Designing a minibinder against a Clostridium DUF1659 protein

The target was a DUF1659 domain-containing protein from Clostridium, possibly just one domain of it. Its binding site combined an exposed strand, the loop following it and a largely hydrophobic helix face.

Target sequence: MAVKKVIEGTTLSIEVQNGTDKAGLPTYTKKTFSDIKDGADVQNIFDVAEAIKAVLNAKTRNSLINETSSISQA

The 93-residue starting binder: GEEEEEEEMTLEDGIEEIIEEQYKQVKSLEEAKIVYKKLSKLIKYFQKIYKYLYEEEGEEEGEEEEEKMLSTIRRSKSLIYKILIKGYRLNNQ

The predicted pose of the binder on its target:
């Protein structure tokens, strides 16, 4: 029985400014969107992320693709 | 360590939440038109990212999955149209 890696999911996170720190530098929080298709075309994920950022009223920073996999031995 | 605040939701729910927030924030017809146009583009790209779920299965479209996607699209379009209606109502005050 070999060790298996199974893709559990893909999410998109956008870092959105939620304030400033004591030095006046921007601070960010993550908005994370689940149920992105595993292996979805990065260009399509980017386009959705850019369209979301275009309607947000706050400044944004990174857009992140998060991929999670489990490992197990059957 | 500091706890970071994170919101996590499905893309469908996230888009709907964004639309509802924009609806609450719209204060003029001019604003409504701008927001409507941006949200229409968002829905277009949302539709593109979900299209791969149906086309990659290699058979007749899964009717349940397609219907869920179409229902979300229809609901989102109805919601952004309500933004335009609000804009016209504000313009008539």
């Amino acid at each position: 029985m070999a060790v298996k890696k199974v893709i559990e999911g893909t999410t998109l996170s956008i870092e959105v400014q939620n304030g400033t720190d004591k030095a006046g530098l921007p601070t960010y929080t993550k908005k994370t969107f689940s149920d992105i298709k595993d292996g979805a075309d990065v260009q399509n994920i980017f386009d959705v992320a850019e369209a979301i950022k275009a309607v947000l009223n706050a400044k944004t920073r990174n857009s992140l693709i998060n991929e999670t996999s489990s490992i197990s031995q059957a | 360590g500091e706890e970071e605040e994170e919101e996590e939701m499905t893309l469908e729910d996230g888009i709907e939440e964004i639309i509802e927030e924009q609806y609450k924030q719209v204060k003029s017809l001019e604003e409504a038109k701008i927001v409507y146009k941006k949200l229409s583009k968002l829905i277009k790209y949302f539709q593109k990212i979900y299209k791969y779920l149906y086309e990659e299965e290699g058979e007749e479209e899964g009717e349940e999955e397609e219907e869920k996607m179409l229902s979300t699209i229809r609901r989102s379009k109805s919601l952004i149209y309500k933004i335009l209606i609000k804009g016209y109502r504000l313009n008539n005050q």

All structures and binding effects here were model predictions, and experiments might show something different.

At the start, binder Glu7 and Met9 paired through their backbones with the target strand and loop between Lys30 and Ser34. Two binder helices lay alongside, the second placing Leu42, Tyr45 and Ile49 against the target helix. Each round made swaps in the parent sequence, meaning the best design up to that point.

Round 1 paired I49R with E55K, and this binder was predicted to hold the target more loosely. Binder Ile49 had rested on target Ile45 and Val48. Arginine kept Val48 but left Ile45 and hydrogen-bonded to Asn44, while Lys55, in the loop after the binder's second helix, only grazed target Lys37. A charge on a hydrophobic patch was the likelier problem. The starting sequence remained the parent.

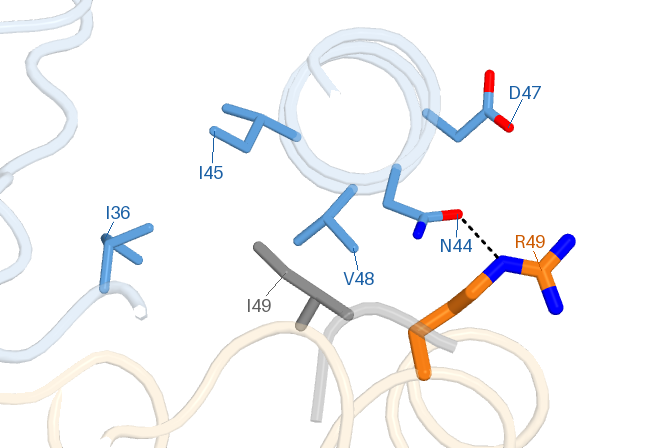
I49R, with the old side chain gray, the new one orange, and target Ile36, Asn44, Ile45, Asp47 and Val48 blue. The close-ups each come from a single predicted structure, whose polar contacts are dashed; some don't hold up in repeat predictions, and the text doesn't count them.

Round 2 made K38D and Y52V in the second helix. According to the prediction, the variant bound better than the parent. Binder residue 38 lay against target Val55 either way, and residue 52 lost a faint contact with target Asn44. Elsewhere, binder Ile18 reached target Ile52. Removing the bulky tyrosine may have let the helices settle, but neither swap was tested alone. Both were carried forward.

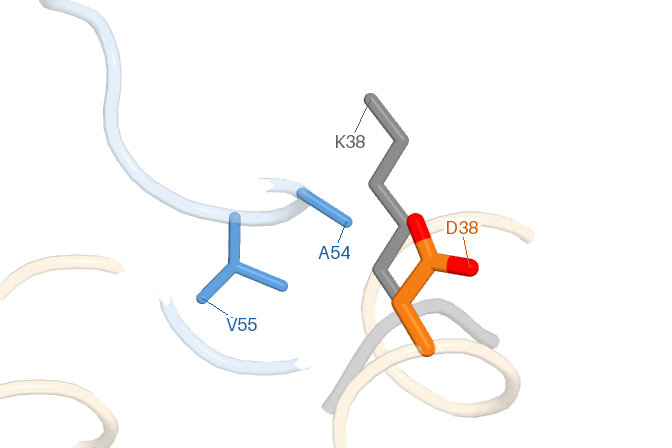
K38D beside target Ala54 and Val55.

Round 3 combined F46E with E55K, and the predicted effect on affinity was strongly beneficial. Binder residue 46 gave up a marginal contact with target Val48, and Lys55 merely brushed target Lys37 and Ala40, so direct contacts explained little. The binder shifted, however: its Leu11 formed a backbone hydrogen bond to target Asp35 while losing other contacts, its Ile15 met target Ile52, and its Glu17 formed a salt bridge with target Lys31. In this arrangement binder Val52 nestled against target Asn44, Ile45 and Val48. Both swaps entered the parent sequence.

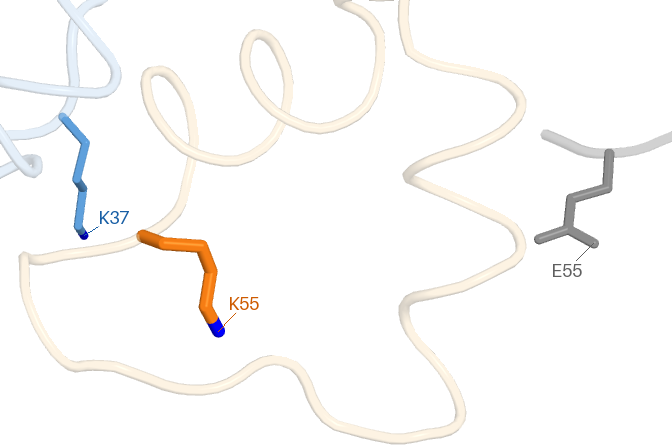
E55K near target Lys37, with the old binder laid onto the new pose.

With Y45V and L53V in place in round 4, the binder was expected to bind far worse. The ring of binder Tyr45 had covered target Asp47 and Ala51, whereas valine reached only Ala51. Binder Leu53, at the end of the second helix, had leaned on target Asp35, which valine scarcely reached. Both replacements were probably too short, and valine also suits helices less well.

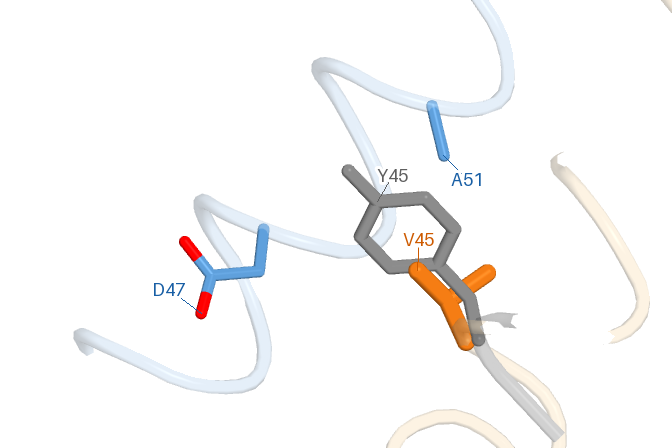
Y45V beside target Asp47 and Ala51.

Round 5 put E4D and L53V on the same parent, and the modelled binding was looser. Binder residue 4, in the opening loop, had no lasting target contact in either form. Val53 again slackened the contact with target Asp35, and binder Glu57 lost its backbone hydrogen bond with target Gly39. This pointed toward position 53 as the cause.

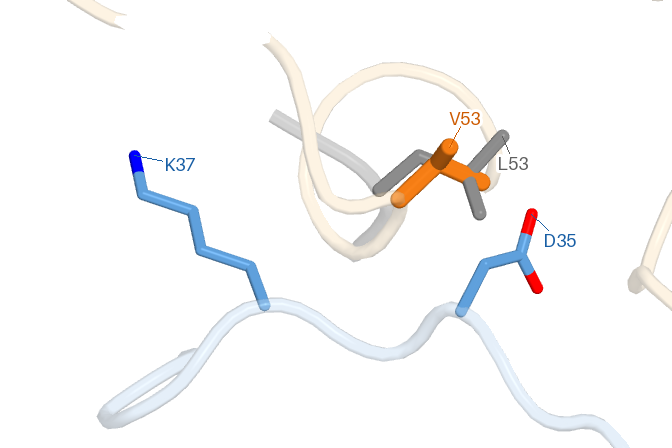
L53V near target Asp35 and Lys37.

Round 6 tried E46F with L53V, and according to the prediction this variant bound far worse than the parent. Neither new residue held steady contact with the target, and binder Leu11 and Ile15 lost their links to target Asp35 and Ile52, respectively. The drop exceeded that of round 5, suggesting that Glu46 mattered indirectly, perhaps through how the helices sat.

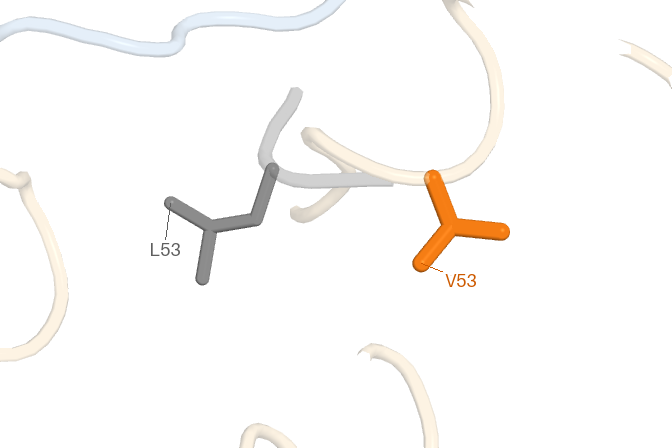
L53V, with the old binder laid onto the new pose and no target residue near enough to draw.

In round 7, the computed effect of E4D and M9Y on affinity was strongly detrimental. Binder Asp4 stayed clear of the target, and Tyr9 preserved methionine's backbone hydrogen bonds with target Thr32 and Ser34. Farther off, binder Glu57 let go of target Gly39. The local contacts did not explain so large a loss.

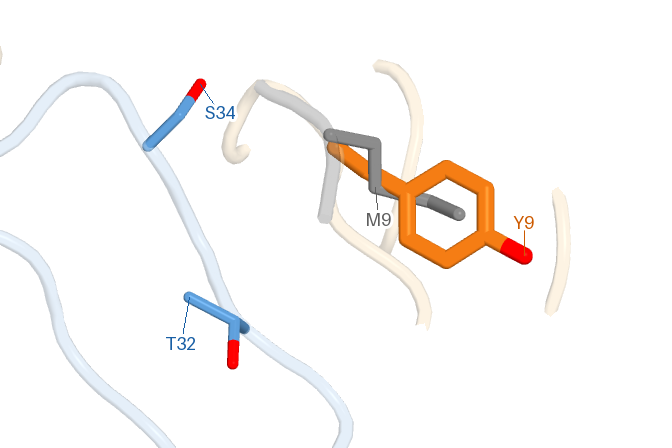
M9Y beside target Thr32 and Ser34.

With M9Y and L53V together in round 8, the binder was expected to bind much worse. Binder Tyr9 again kept the strand pairing, while Val53 only skimmed target Asp35 and Lys37. Both pairs containing M9Y fared worse than E4D with L53V, so tyrosine was plausibly the costliest of those swaps, perhaps because its rigid ring fitted less easily than flexible methionine.

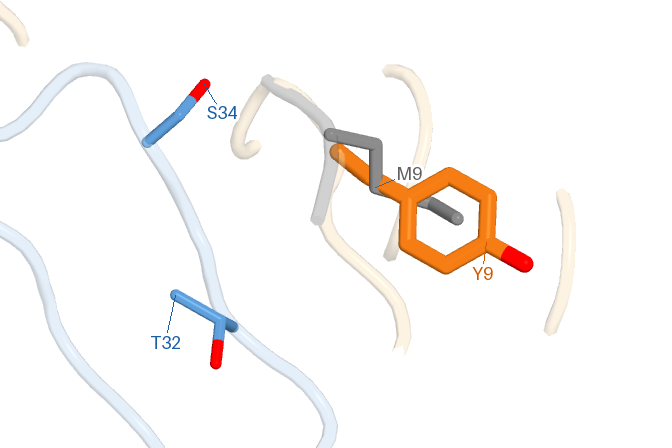
M9Y with target Thr32 and Ser34.

Round 9 introduced V35Q and K37R into the binder's second helix, and predicted binding was far looser. Neither original residue had steadily touched the target, and afterward only Gln35 grazed it, at Asn57. Yet binder Glu7 lost its backbone pairing with target Lys30. An indirect disturbance of the binder's fold was possible, though the contacts did not establish one.

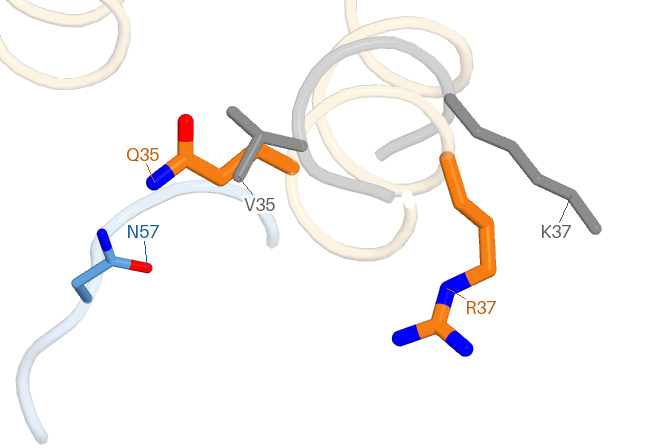
V35Q and K37R, with target Asn57.

Round 10 made E6D and L53H, which according to the prediction bound far worse than the parent. Binder Glu6 had formed a salt bridge with target Lys30, but aspartate, one carbon shorter, hardly reached it. Binder His53 stayed against target Asp35 and added a hydrogen bond. Nevertheless the binder shifted, and its Glu17 lost the salt bridge to target Lys31. The new bond evidently did not offset the losses.

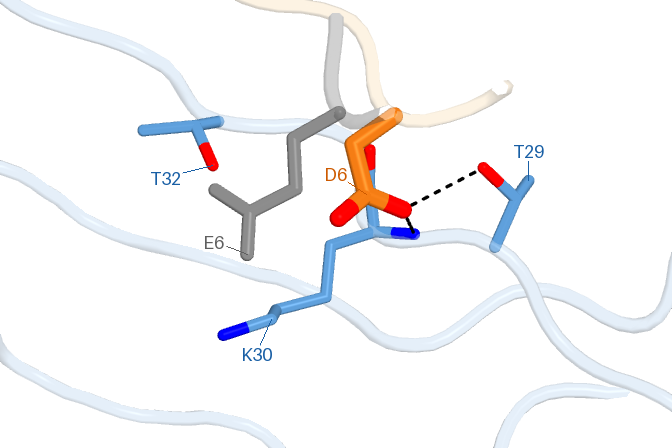
E6D near target Thr29, Lys30 and Thr32.

For Y45G and Y54P in round 11, the predicted effect on affinity was detrimental. Binder Gly45 gave up the ring's contacts with target Asp47 and Ala51, Pro54 lost a light touch on target Lys37, and the binder moved on the site. Glycine and proline both tend to destabilize helices, which may have added to the cost of the missing ring.

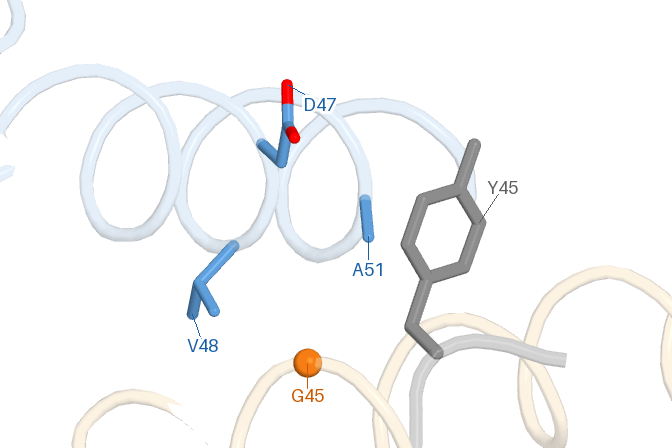
Y45G beside target Asp47, Val48 and Ala51.

With E3V and Q25R in place in round 12, the binder was expected to bind worse. Its Val3 flickered against target Glu15, Tyr28, Lys30 and Arg61, where glutamate had made no steady contact. Arg25, in the first helix, sat more firmly on target Asn57 than glutamine had. These gains apparently counted for little, and binder Glu57 parted from target Gly39 and Asp41.

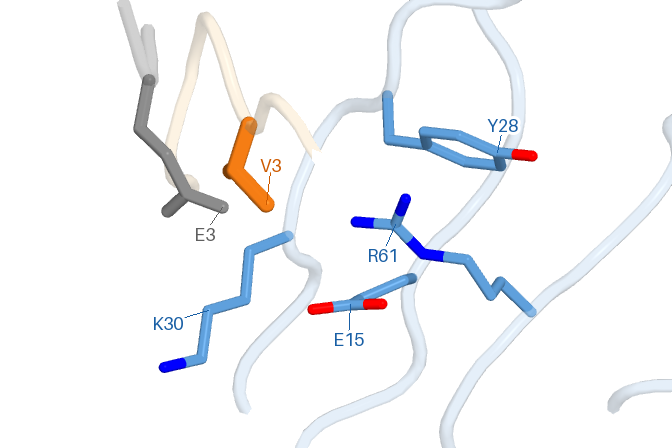
E3V near target Glu15, Tyr28, Lys30 and Arg61.

Round 13 brought M9L and V52F, and this binder was predicted to hold on more loosely. Its Leu9 retained the strand pairing. Its Val52 had sat against the target helix and made a backbone hydrogen bond with target Lys37, but phenylalanine abandoned both for target Asp35 as the binder shifted. The space seemed better suited to a small hydrophobic side chain.

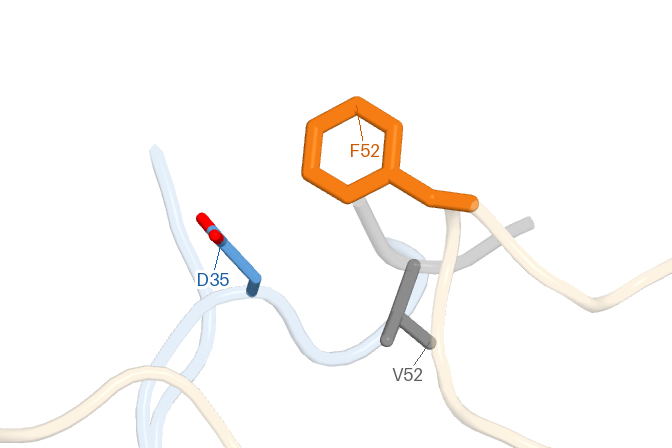
V52F near target Asp35, with the old binder laid onto the new pose.

Round 14 tested L42Q with L53A, and according to the prediction the variant bound far worse than the parent. Binder Leu42 had bridged target Ala51 and Val55, whereas glutamine kept only Val55. Binder Ala53 had just fleeting contact with target Asp35 and Lys37. A polar amide on a greasy surface and a truncated leucine could each have contributed.

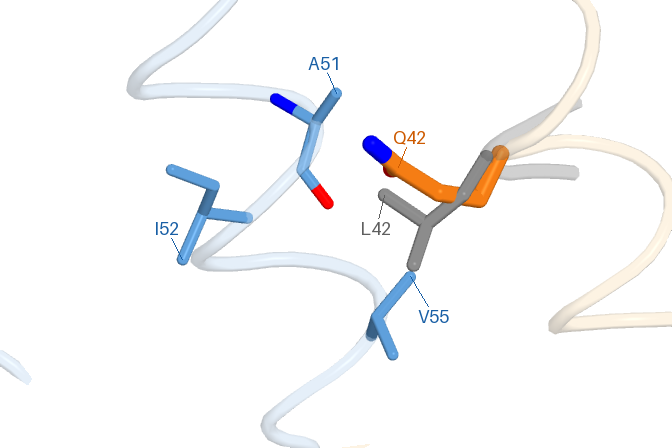
L42Q beside target Ala51, Ile52 and Val55.

For D38K and K55F in round 15, essentially no effect on affinity was predicted. Binder Lys38 lay closer to target Val55 than aspartate had and hydrogen-bonded to target Asn57. Binder Phe55, like lysine, only brushed target Lys37 and Ala40. Both positions appeared tolerant, although opposing effects could have cancelled. The parent sequence was kept.

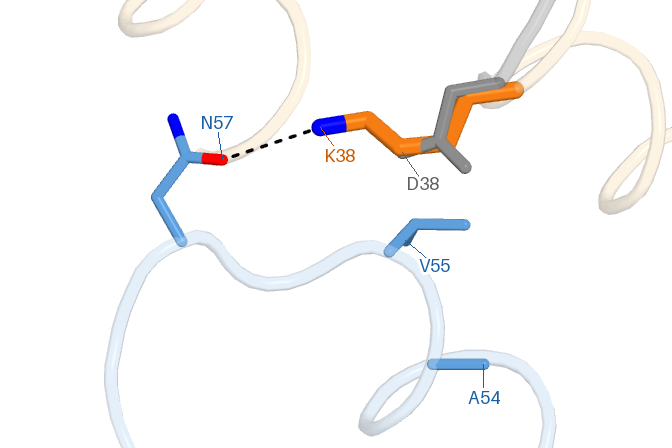
D38K near target Ala54, Val55 and Asn57.

With L53Q and E56L in place in round 16, the binder was expected to bind far worse. Its Gln53 kept only a tenuous contact with target Asp35. Its Glu56 had lain along target Lys37, while leucine drifted toward target Gly39 and Ala40. An acidic side chain plausibly suited that lysine better, but the loss of Leu53 confounded the comparison.

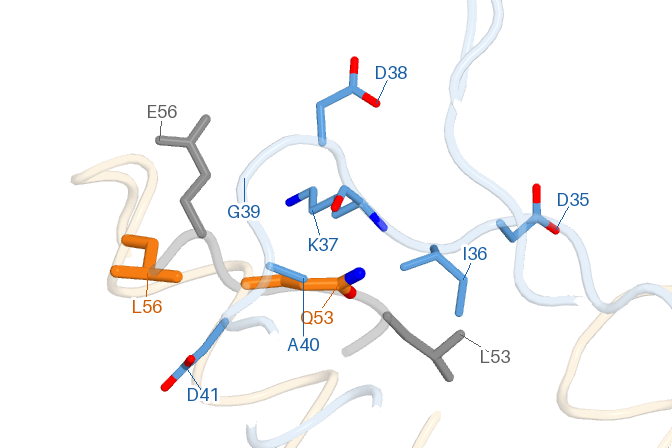
E56L and L53Q along the target loop from Asp35 to Asp41.

Round 17 placed E56N and E57W in the binder loop, and modelled binding was much looser. Neither replacement kept steady contact with the target, so the packing on its Lys37 and Asp41 and the backbone bond with its Gly39 disappeared. Removing the repulsion between binder Glu57 and target Asp41 apparently could not repay the loss of those contacts.

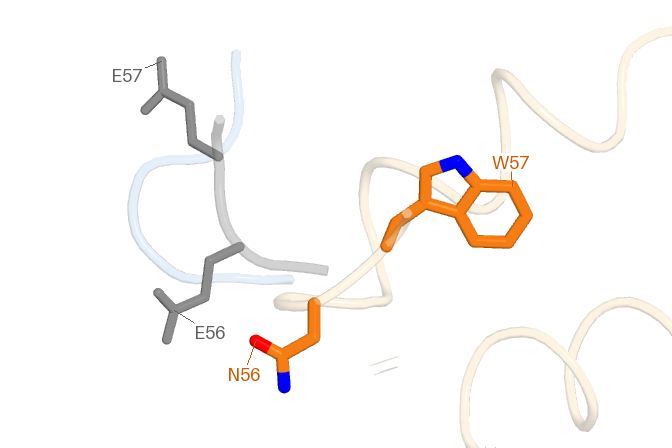
E57W and E56N, with the old binder laid onto the new pose and no target residue near enough to draw.

Round 18 joined E6D to L53K, and according to the prediction the variant bound far worse than the parent. Binder Asp6 again failed to form the salt bridge with target Lys30. Binder Lys53 left target Asp35 despite their opposite charges and just grazed target Lys37. The binder shifted as well, and either swap could have been responsible.

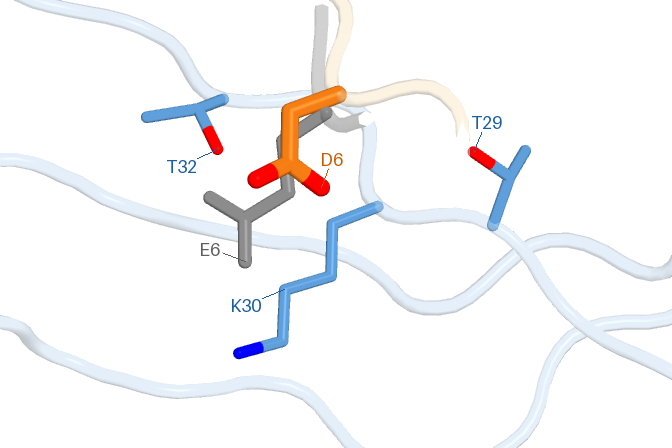
E6D with target Thr29, Lys30 and Thr32.

In round 19, the computed effect of D38N and Y54I on affinity was detrimental. Binder Asn38 skimmed target Ala54 and Val55 as aspartate had. Binder Ile54 engaged the target loop more than tyrosine had, pairing backbones with Asp35 and resting on Ile36 and Lys37. However, binder Ile15 lost target Ile52 and binder Glu57 lost target Gly39, suggesting a local gain at the expense of the wider fit.

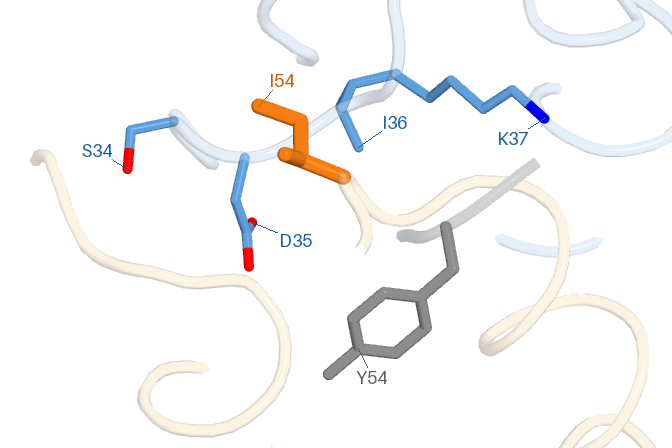
Y54I beside target Ser34, Asp35, Ile36 and Lys37, with the old binder laid onto the new pose.

The best design overall came from round 3. It carried K38D, F46E, Y52V and E55K and was predicted to bind far better than the start, with a confidently modelled interface.

Final sequence: GEEEEEEEMTLEDGIEEIIEEQYKQVKSLEEAKIVYKDLSKLIKYEQKIYKVLYKEEGEEEGEEEEEKMLSTIRRSKSLIYKILIKGYRLNNQ

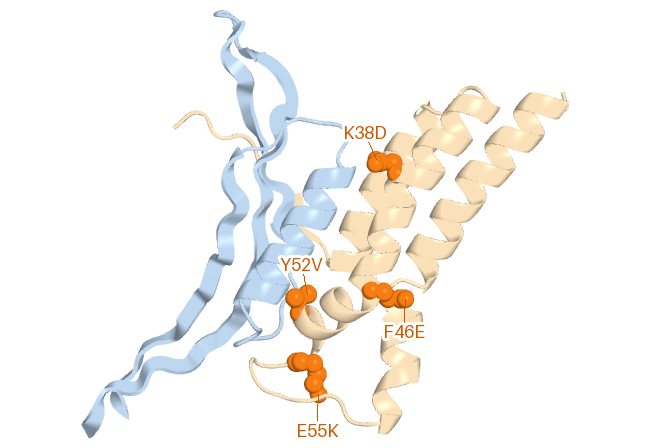
The final complex, with the target pale blue, the binder pale orange and the side chains changed from the start as orange spheres.

Against this target, the predictions favored a binder that held the strand, helix and loop together. At the strand, that meant backbone pairing through binder residues 7 and 9, methionine at 9, and glutamates at 6, 7 and 17 to reach target Lys30 and Lys31. Along the target helix, it meant hydrophobic side chains at binder positions 15, 18, 39, 42 and 49, tyrosine at 45 and a compact valine at 52, with binder Lys48 meeting target Asp47. At the target loop, it meant binder Leu53, Glu56 and Glu57. Glutamate appeared preferable to phenylalanine at binder position 46 despite making no steady contact, while 38 and 55 seemed more forgiving.

The predictions disfavored designs that shortened binder Glu6 or Tyr45, put polar or charged residues at 42 or 49, placed aromatic rings at 9 or 52, or altered Tyr54, the loop glutamates or the Val35 and Lys37 pair. Every design that replaced Leu53 also fared worse. Because the swaps always came in pairs, these preferences for individual positions remained inferences.